# A minibinder for 7,8-dihydroneopterin aldolase

The target is 7,8-dihydroneopterin aldolase from a Chitinophagales bacterium.

Target sequence: MIIALEGMIFHARIGYYDEEQLLRNKIEVSVEVTIDSNVKEPMDDIDTTINYENVYELIKNIVSEPSKLIESLVKKIILQIASGYPSAKSIKVRVAKINPPLSGQVERVWVKEEWVQGV

Starting binder sequence: GALAVLDFIPTGDLSPGALENLRTILQVLDTMLAKGQPYDLKVFEQSAEITYEEAFPDESDEQIERRTDQFMRALRRTLAQ

The two are predicted to dock like this:
């Protein structure tokens, strides 16, 4: 079973330069978590699945702290989800910086990482 | 300083919190100018856009873009002196 939160928008202090550490930038976060599901005995109980509200709040708290590199943010999100959900078989995270401060017009720059349990 | 920008944009419809956020943006720029530090106006533009989006959550993207462009035109004018 795959549980995904796609297109989460945050206003974060993210970037290498001093003004980026003091001012907010727009970022988009997407997450996919793959877990085993018991198809033979389906259960309608919030305690038997990943609570996507808790995943959202976890990510919100991580992005609330200033970061220099978007890849560091990606790694923090993966580590926190893996720690909080030991049943996760894989975690995919993408963080995009919207309208990044480059010499040309670029809609977004992003980093994506996949984590796989036991690899 | 860059705080003069507030004299050249509409501020009457801004909440005190939104106005303070714009003031903070301009104070950061003034600090960097005083130190002779390199800066990128795109970072200041995005921060102003965020301020307007939060202040006017019911406005369209085009309306927010117009407010942000107005702020940035005033900012560039002030920097050119």
């Amino acid at each position: 079973m795959i549980i995904a939160l796609e297109g989460m928008i945050f206003h974060a202090r993210i970037g290498y330069y001093d003004e980026e550490q003091l001012l907010r930038n727009k970022i988009e976060v997407s997450v996919e978590v793959t877990i085993d599901s018991n198809v033979k005995e389906p259960m309608d109980d919030i305690d038997t699945t990943i609570n996507y509200e808790n995943v959202y709040e976890l990510i919100k708290n991580i992005v609330s702290e200033p970061s220099k590199l978007i890849e560091s943010l990606v790694k923090k999100i993966i580590l926190q989800i893996a720690s909080g959900y030991p049943s996760a078989k894989s975690i995919k995270v993408r963080v995009a910086k919207i309208n990044p401060p480059l010499s040309g017009q670029v809609e977004r720059v992003w980093v994506k990482e996949e984590w796989v349990q036991g690899v | 300083g860059a705080l003069a920008v507030l004299d050249f944009i509409p501020t009457g419809d801004l909440s005190p919190g939104a106005l303070e956020n714009l003031r903070t943006i301009l104070q950061v720029l003034d600090t960097m100018l005083a130190k002779g530090q390199p800066y990128d106006l795109k970072v200041f533009e995005q921060s102003a856009e965020i301020t307007y989006e939060e202040a006017f959550p019911d406005e369209s993207d085009e309306q927010i873009e117009r407010r942000t462009d107005q702020f940035m035109r005033a900012l560039r004018r002030t920097l050119a002196q």

Every structure and outcome here is a computed prediction, untested by experiment.

## The binder's third and fourth helices

Adding K42F and I50E to the starting binder should make binding much weaker. Binder K42 ordinarily rests on target P101 and hydrogen-bonds to the backbone of L102 and G104, while binder I50 lies against target H11, R24 and N25. The variant has no reliable docked position, so we cannot separate the two edits, and the starting binder remains the parent sequence.

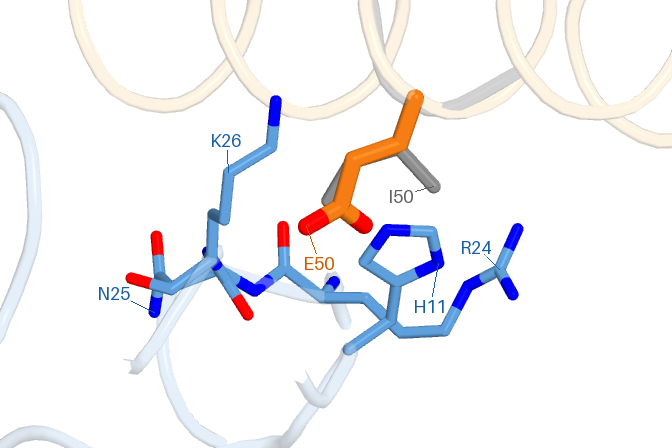
I50E, with the variant overlaid on the earlier pose, showing the old side chain in gray, the new in orange, and target H11, R24, N25 and K26 in blue. Each close-up shows one of several predicted models, with close polar atoms joined by dashes; only those that persist from model to model count as bonds in the text.

The prediction for Q70E places it above the parent sequence. Neither side chain at this helix 4 position makes a lasting contact with the target. Elsewhere, binder I25, T31 and M32 pick up target L23, E19 and E20 respectively, while binder D40 and V43 let go of E19, and V43 of E20 too. Any effect is presumably indirect. Q70E is carried forward.

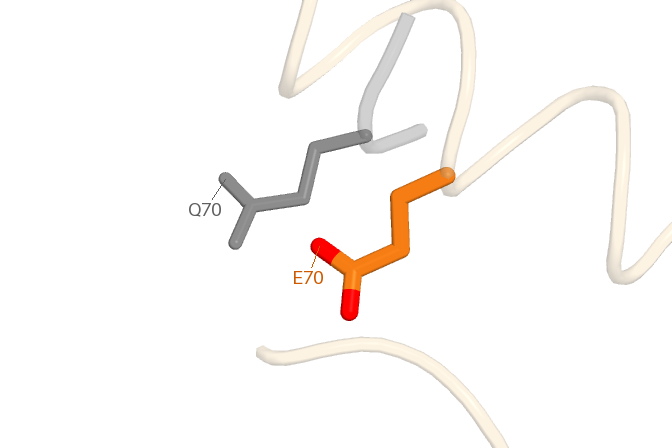
Q70E, with no target residue near enough to draw.

## The loop and the start of helix 3

On the next prediction, Q37R with V43D would make binding stronger. Binder R37 keeps the glutamine's contact with target Y17 and adds a salt bridge to E19. Binder D43 gives up the valine's contact with target L23, stays on P101 and pairs with K97, although it sits near the like-charged E20. Either new charge pair could account for the gain, and both edits are kept.

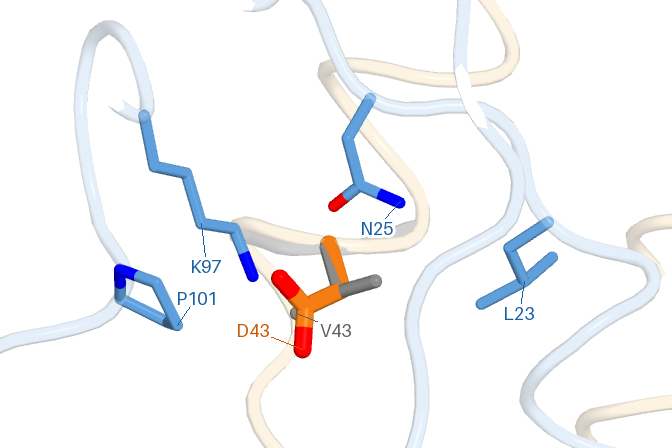
V43D beside target L23, N25, K97 and P101.

Introduced together, G12D, L33R and Q46N produce a predicted gain in binding. Only position 46 engages the target. The glutamine lay against target N25 and K26, bonding to the backbone of K26 and I98; the shorter asparagine instead hydrogen-bonds to both the side chain and backbone of N99. Binder K42 also settles against N99, while binder E49 loses a salt bridge to K26. The N99 contacts are a plausible cause, though not an isolated one. All three edits join the parent sequence.

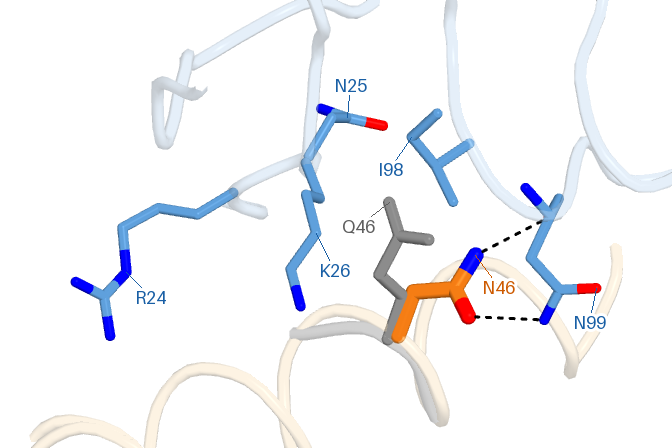
Q46N among target R24, N25, K26, I98 and N99.

Adding R37Y should leave binding about the same. The tyrosine still lies on target Y17 but cannot form the salt bridge to E19. Binder K35, already paired with E19, now packs against it as V28 withdraws, which may explain why the arginine seems dispensable. The parent sequence keeps R37.

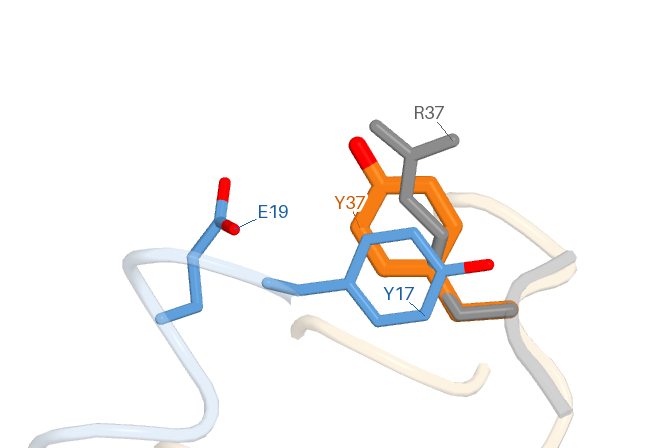
R37Y next to target Y17 and E19.

## Around target E19, R24 and K26

The calculation puts K35R with T51Y below the parent sequence. Binder R35 preserves the lysine's salt bridge to target E19 and adds some packing. At position 51, a hydrogen bond to target R24 gives way to a bulky ring leaning on that residue. The tyrosine is the likelier culprit, though this design alone cannot show it. Neither edit is kept.

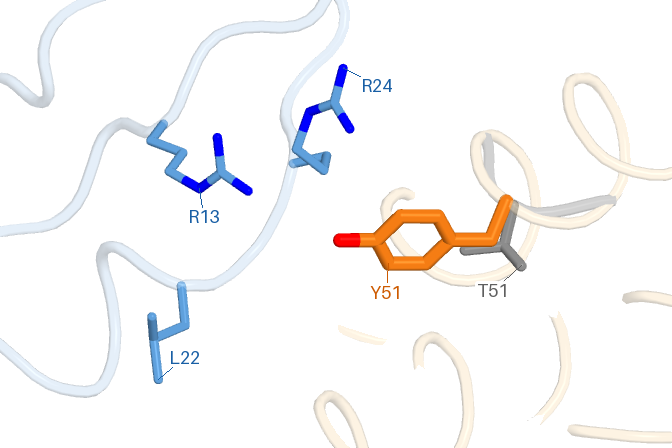
T51Y near target R13, L22 and R24.

As modelled, K35R with E53R would make little difference to binding. R35 again pairs with target E19, which strengthens the suspicion of T51Y in the previous design. Binder R53 abandons the salt bridge to target K26, and hydrogen bonds from binder K42 to L102 and binder E54 to H11 also go. These contacts appear expendable, unless R35 offsets their loss. The parent sequence stands.

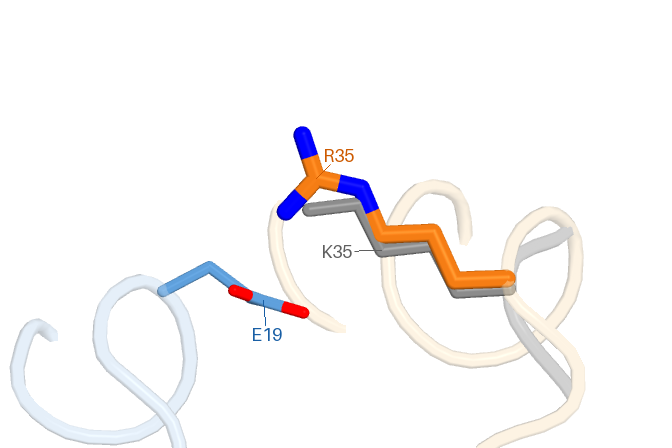
K35R facing target E19.

On its own, I50Y produces a large predicted loss in binding. The tyrosine still reaches target H11 and R24 but loses N25, and its binder neighbors suffer: E53 drops its salt bridge to K26, and E54 its hydrogen bond to H11. Since those two bonds just vanished without net cost, the likelier problem is a ring fitting poorly where the compact, branched isoleucine sat. I50 stays.

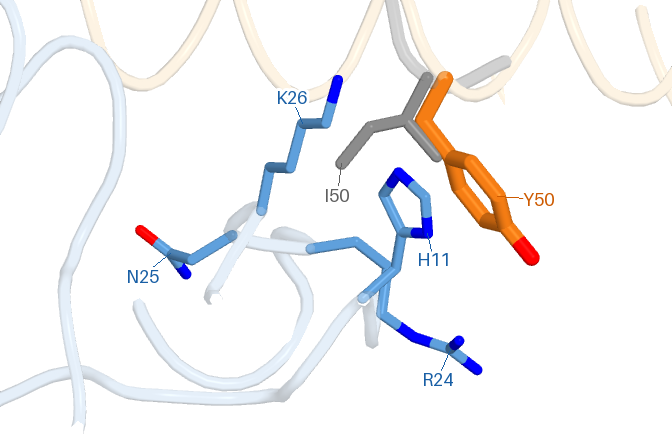
I50Y against target H11, R24, N25 and K26.

## Along helix 3 and across to helix 2

Adding D40N, D43E and T51V should make binding no different. Binder N40 stays on target P101 and gains a hydrogen bond to the L102 backbone just as binder K42 loses its own. E43 trades the salt bridge to target K97 for packing on E20 and L23, and V51 only grazes R24. Gains and losses may cancel, or each may be small. None is carried forward.

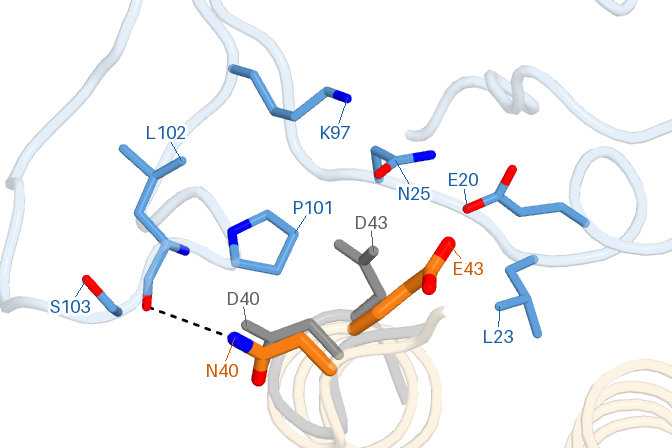
D43E and D40N with target E20, L23, N25, K97, P101, L102 and S103.

The combination of K42H, S47L and I50T is predicted to fall far below the parent sequence. No dependable pose emerges, so there are no new contacts to read. Besides altering positions 42 and 50, it replaces binder S47, a small residue that touches target L23 and hydrogen-bonds to the R24 backbone. Leucine cannot make that side-chain bond and may crowd the site, but any of the three edits could be responsible. All are dropped.

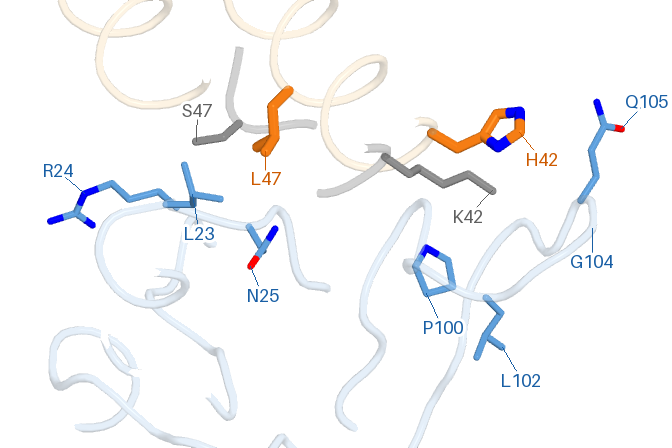
K42H and S47L with target L23, R24, N25, P100, L102, G104 and Q105.

On this prediction, V28T with I50L would make binding far weaker. Binder V28 spans target E19, L22 and L23, whereas the more polar threonine retains only L23. L50 keeps all the isoleucine's partners and adds target K26, so the contacts alone reveal no fault there. Thinner packing at 28 is a reasonable explanation, though altered branching at 50 may matter too. The parent sequence is unchanged.

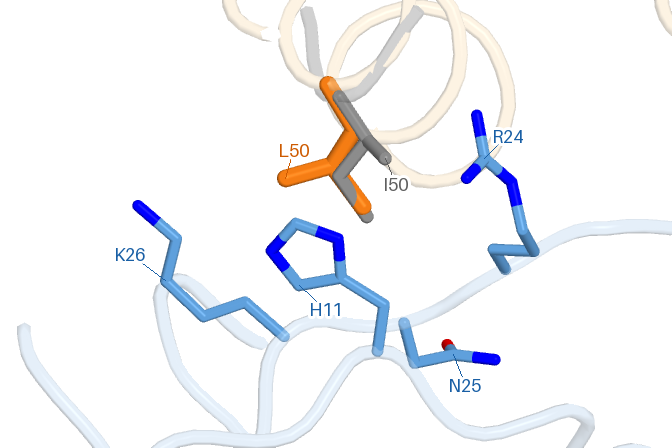
I50L beside target H11, R24, N25 and K26.

## The target's acidic patch and P101

Introduced into the parent sequence, M32E and F44Y produce a predicted loss in binding. Binder M32 lies across target Y17, E19 and E20; glutamate forfeits that packing and brings a negative charge up to two others. Y44 touches target L23 just as the phenylalanine did, while binder P38 slips off Y17. Repulsion at 32 is the natural reading, though the edits are not separated. Neither is kept.

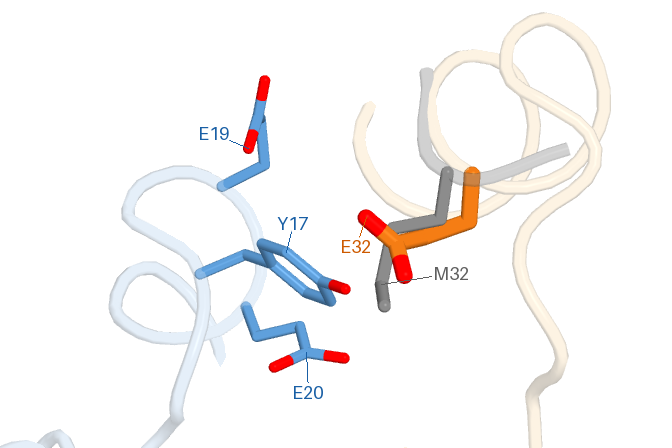
M32E near target Y17, E19 and E20.

Adding D43E alone should leave binding essentially unchanged. The longer acid stays on target P101 and packs against E20 despite their shared charge, but loses the salt bridge to K97. Binder K42 also loses its bond to the L102 backbone. The K97 pairing therefore looks optional, and the parent sequence retains D43.

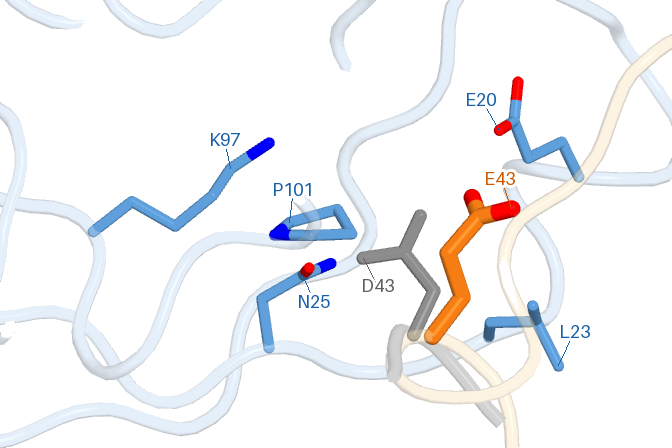
D43E with target E20, L23, N25, K97 and P101.

Modelling places K42A, D43E and S47Q together far below the parent sequence. Again the binder finds no convincing position on the target. Because D43E alone is neutral, suspicion falls on the other edits: alanine removes most of the side chain that lay along target N99 and P101, and glutamine needs more room than serine beside L23 and R24. We cannot choose between them, and the design is set aside.

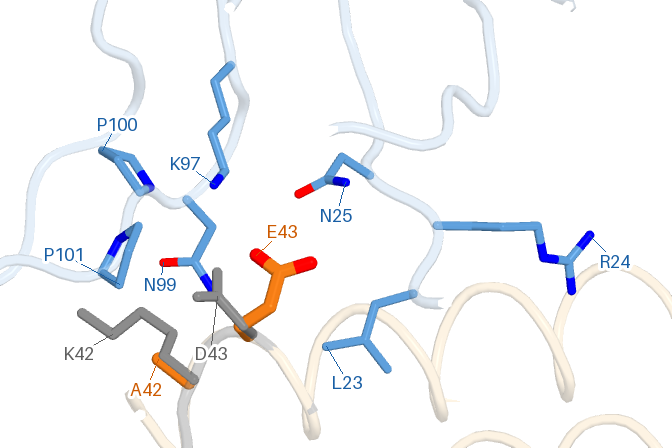
D43E and K42A, overlaid on the earlier pose, with target L23, R24, N25, K97, N99, P100 and P101.

## Around target Y17, L22 and L23

According to the prediction, V28Y would make binding much weaker. The tyrosine keeps target E19 and L23 and reaches E20, but leaves L22. Around it, binder T31 loses E19, M32 loses E20 and R37 loses Y17. The ring probably props helix 2 away from the target. Together with the threonine design, this suggests a site suited to something both small and nonpolar, so V28 stays.

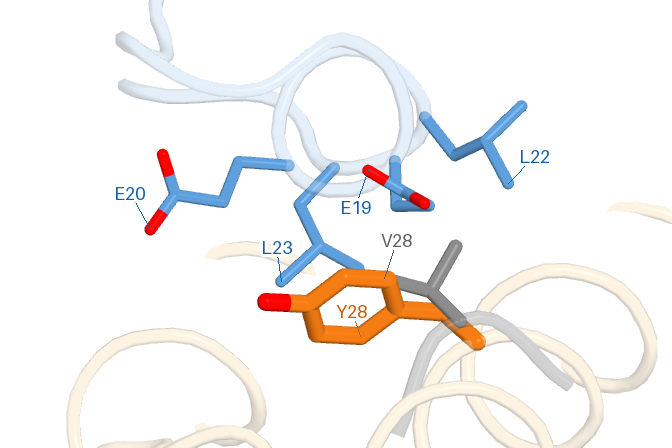
V28Y among target E19, E20, L22 and L23.

Introduced together, P38W and E53D produce a large predicted loss in binding. Binder P38 rests on target Y17, whereas tryptophan leaves it and merely brushes P101. The shorter D53 no longer reaches target K26. That bridge was lost without net cost in the E53R design, so I suspect the proline, which may also hold the loop in shape. Both edits are discarded.

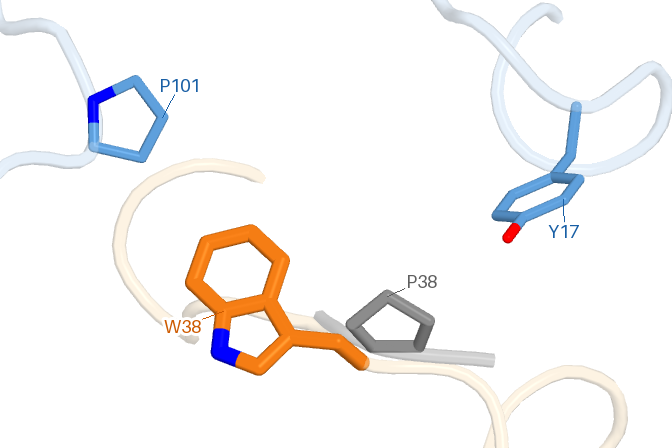
P38W with target Y17 and P101.

Adding T51R should make binding weaker. The arginine hydrogen-bonds to the backbone of target L22 and L23, but replaces the threonine's bond to R24 with a close approach of like charges. Binder S47 shifts its backbone partner from R24 to L23, and binder I25 loses L23. With tyrosine also in a weaker design and valine in a neutral one, bulk may matter here as well as charge. T51 is retained.

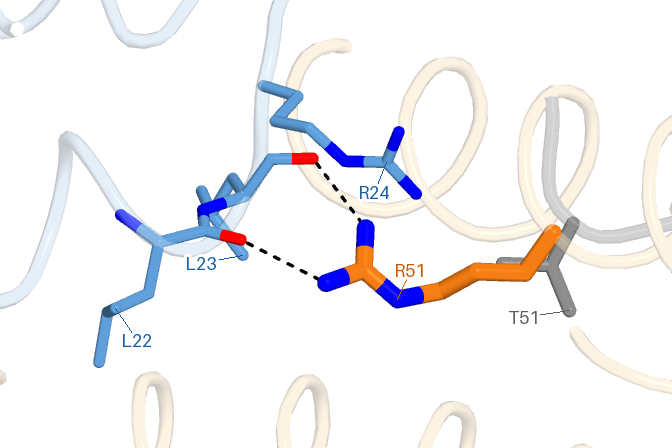
T51R beside target L22, L23 and R24.

## What the target wants

The best design overall carries G12D, L33R, Q37R, V43D, Q46N and Q70E. It is predicted to bind far better than the starting binder, with a confidently modelled interface.

Final binder sequence: GALAVLDFIPTDDLSPGALENLRTILQVLDTMRAKGRPYDLKDFENSAEITYEEAFPDESDEQIERRTDEFMRALRRTLAQ

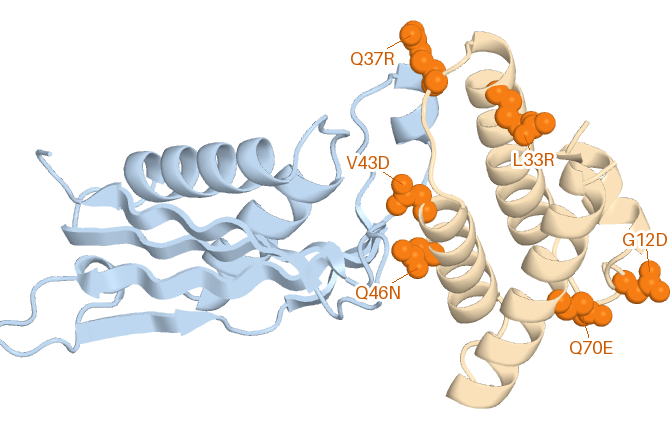
The final complex, with the target in pale blue, the binder in pale orange and the side chains that differ from the start as orange spheres.

The predictions favor compact nonpolar side chains at two binder positions: valine at 28, against target L22 and L23, and isoleucine at 50, against H11, R24 and N25. Tyrosine at either is enough for a large predicted loss. They also favor uncharged packing on target Y17, as M32 and P38 provide, and a small residue at 51 beside R24. Binder K42 and S47 are best left alone, since every design changing them loses its pose, although neither is tested singly.

Around these, the favored pattern is a positive charge near target E19, from binder K35 or R37, an acid of either length at 43, and asparagine at 46 to bond with N99, bearing in mind that the last two arrived with other edits. Glutamate at 70 helps for reasons the contacts do not settle. Individual salt bridges from 37, 43 and 53 appear negotiable. The things to avoid are bulky side chains at 28, 50 and 51, probably tryptophan at 38 and an acid at 32, and a positive charge at 51 facing target R24.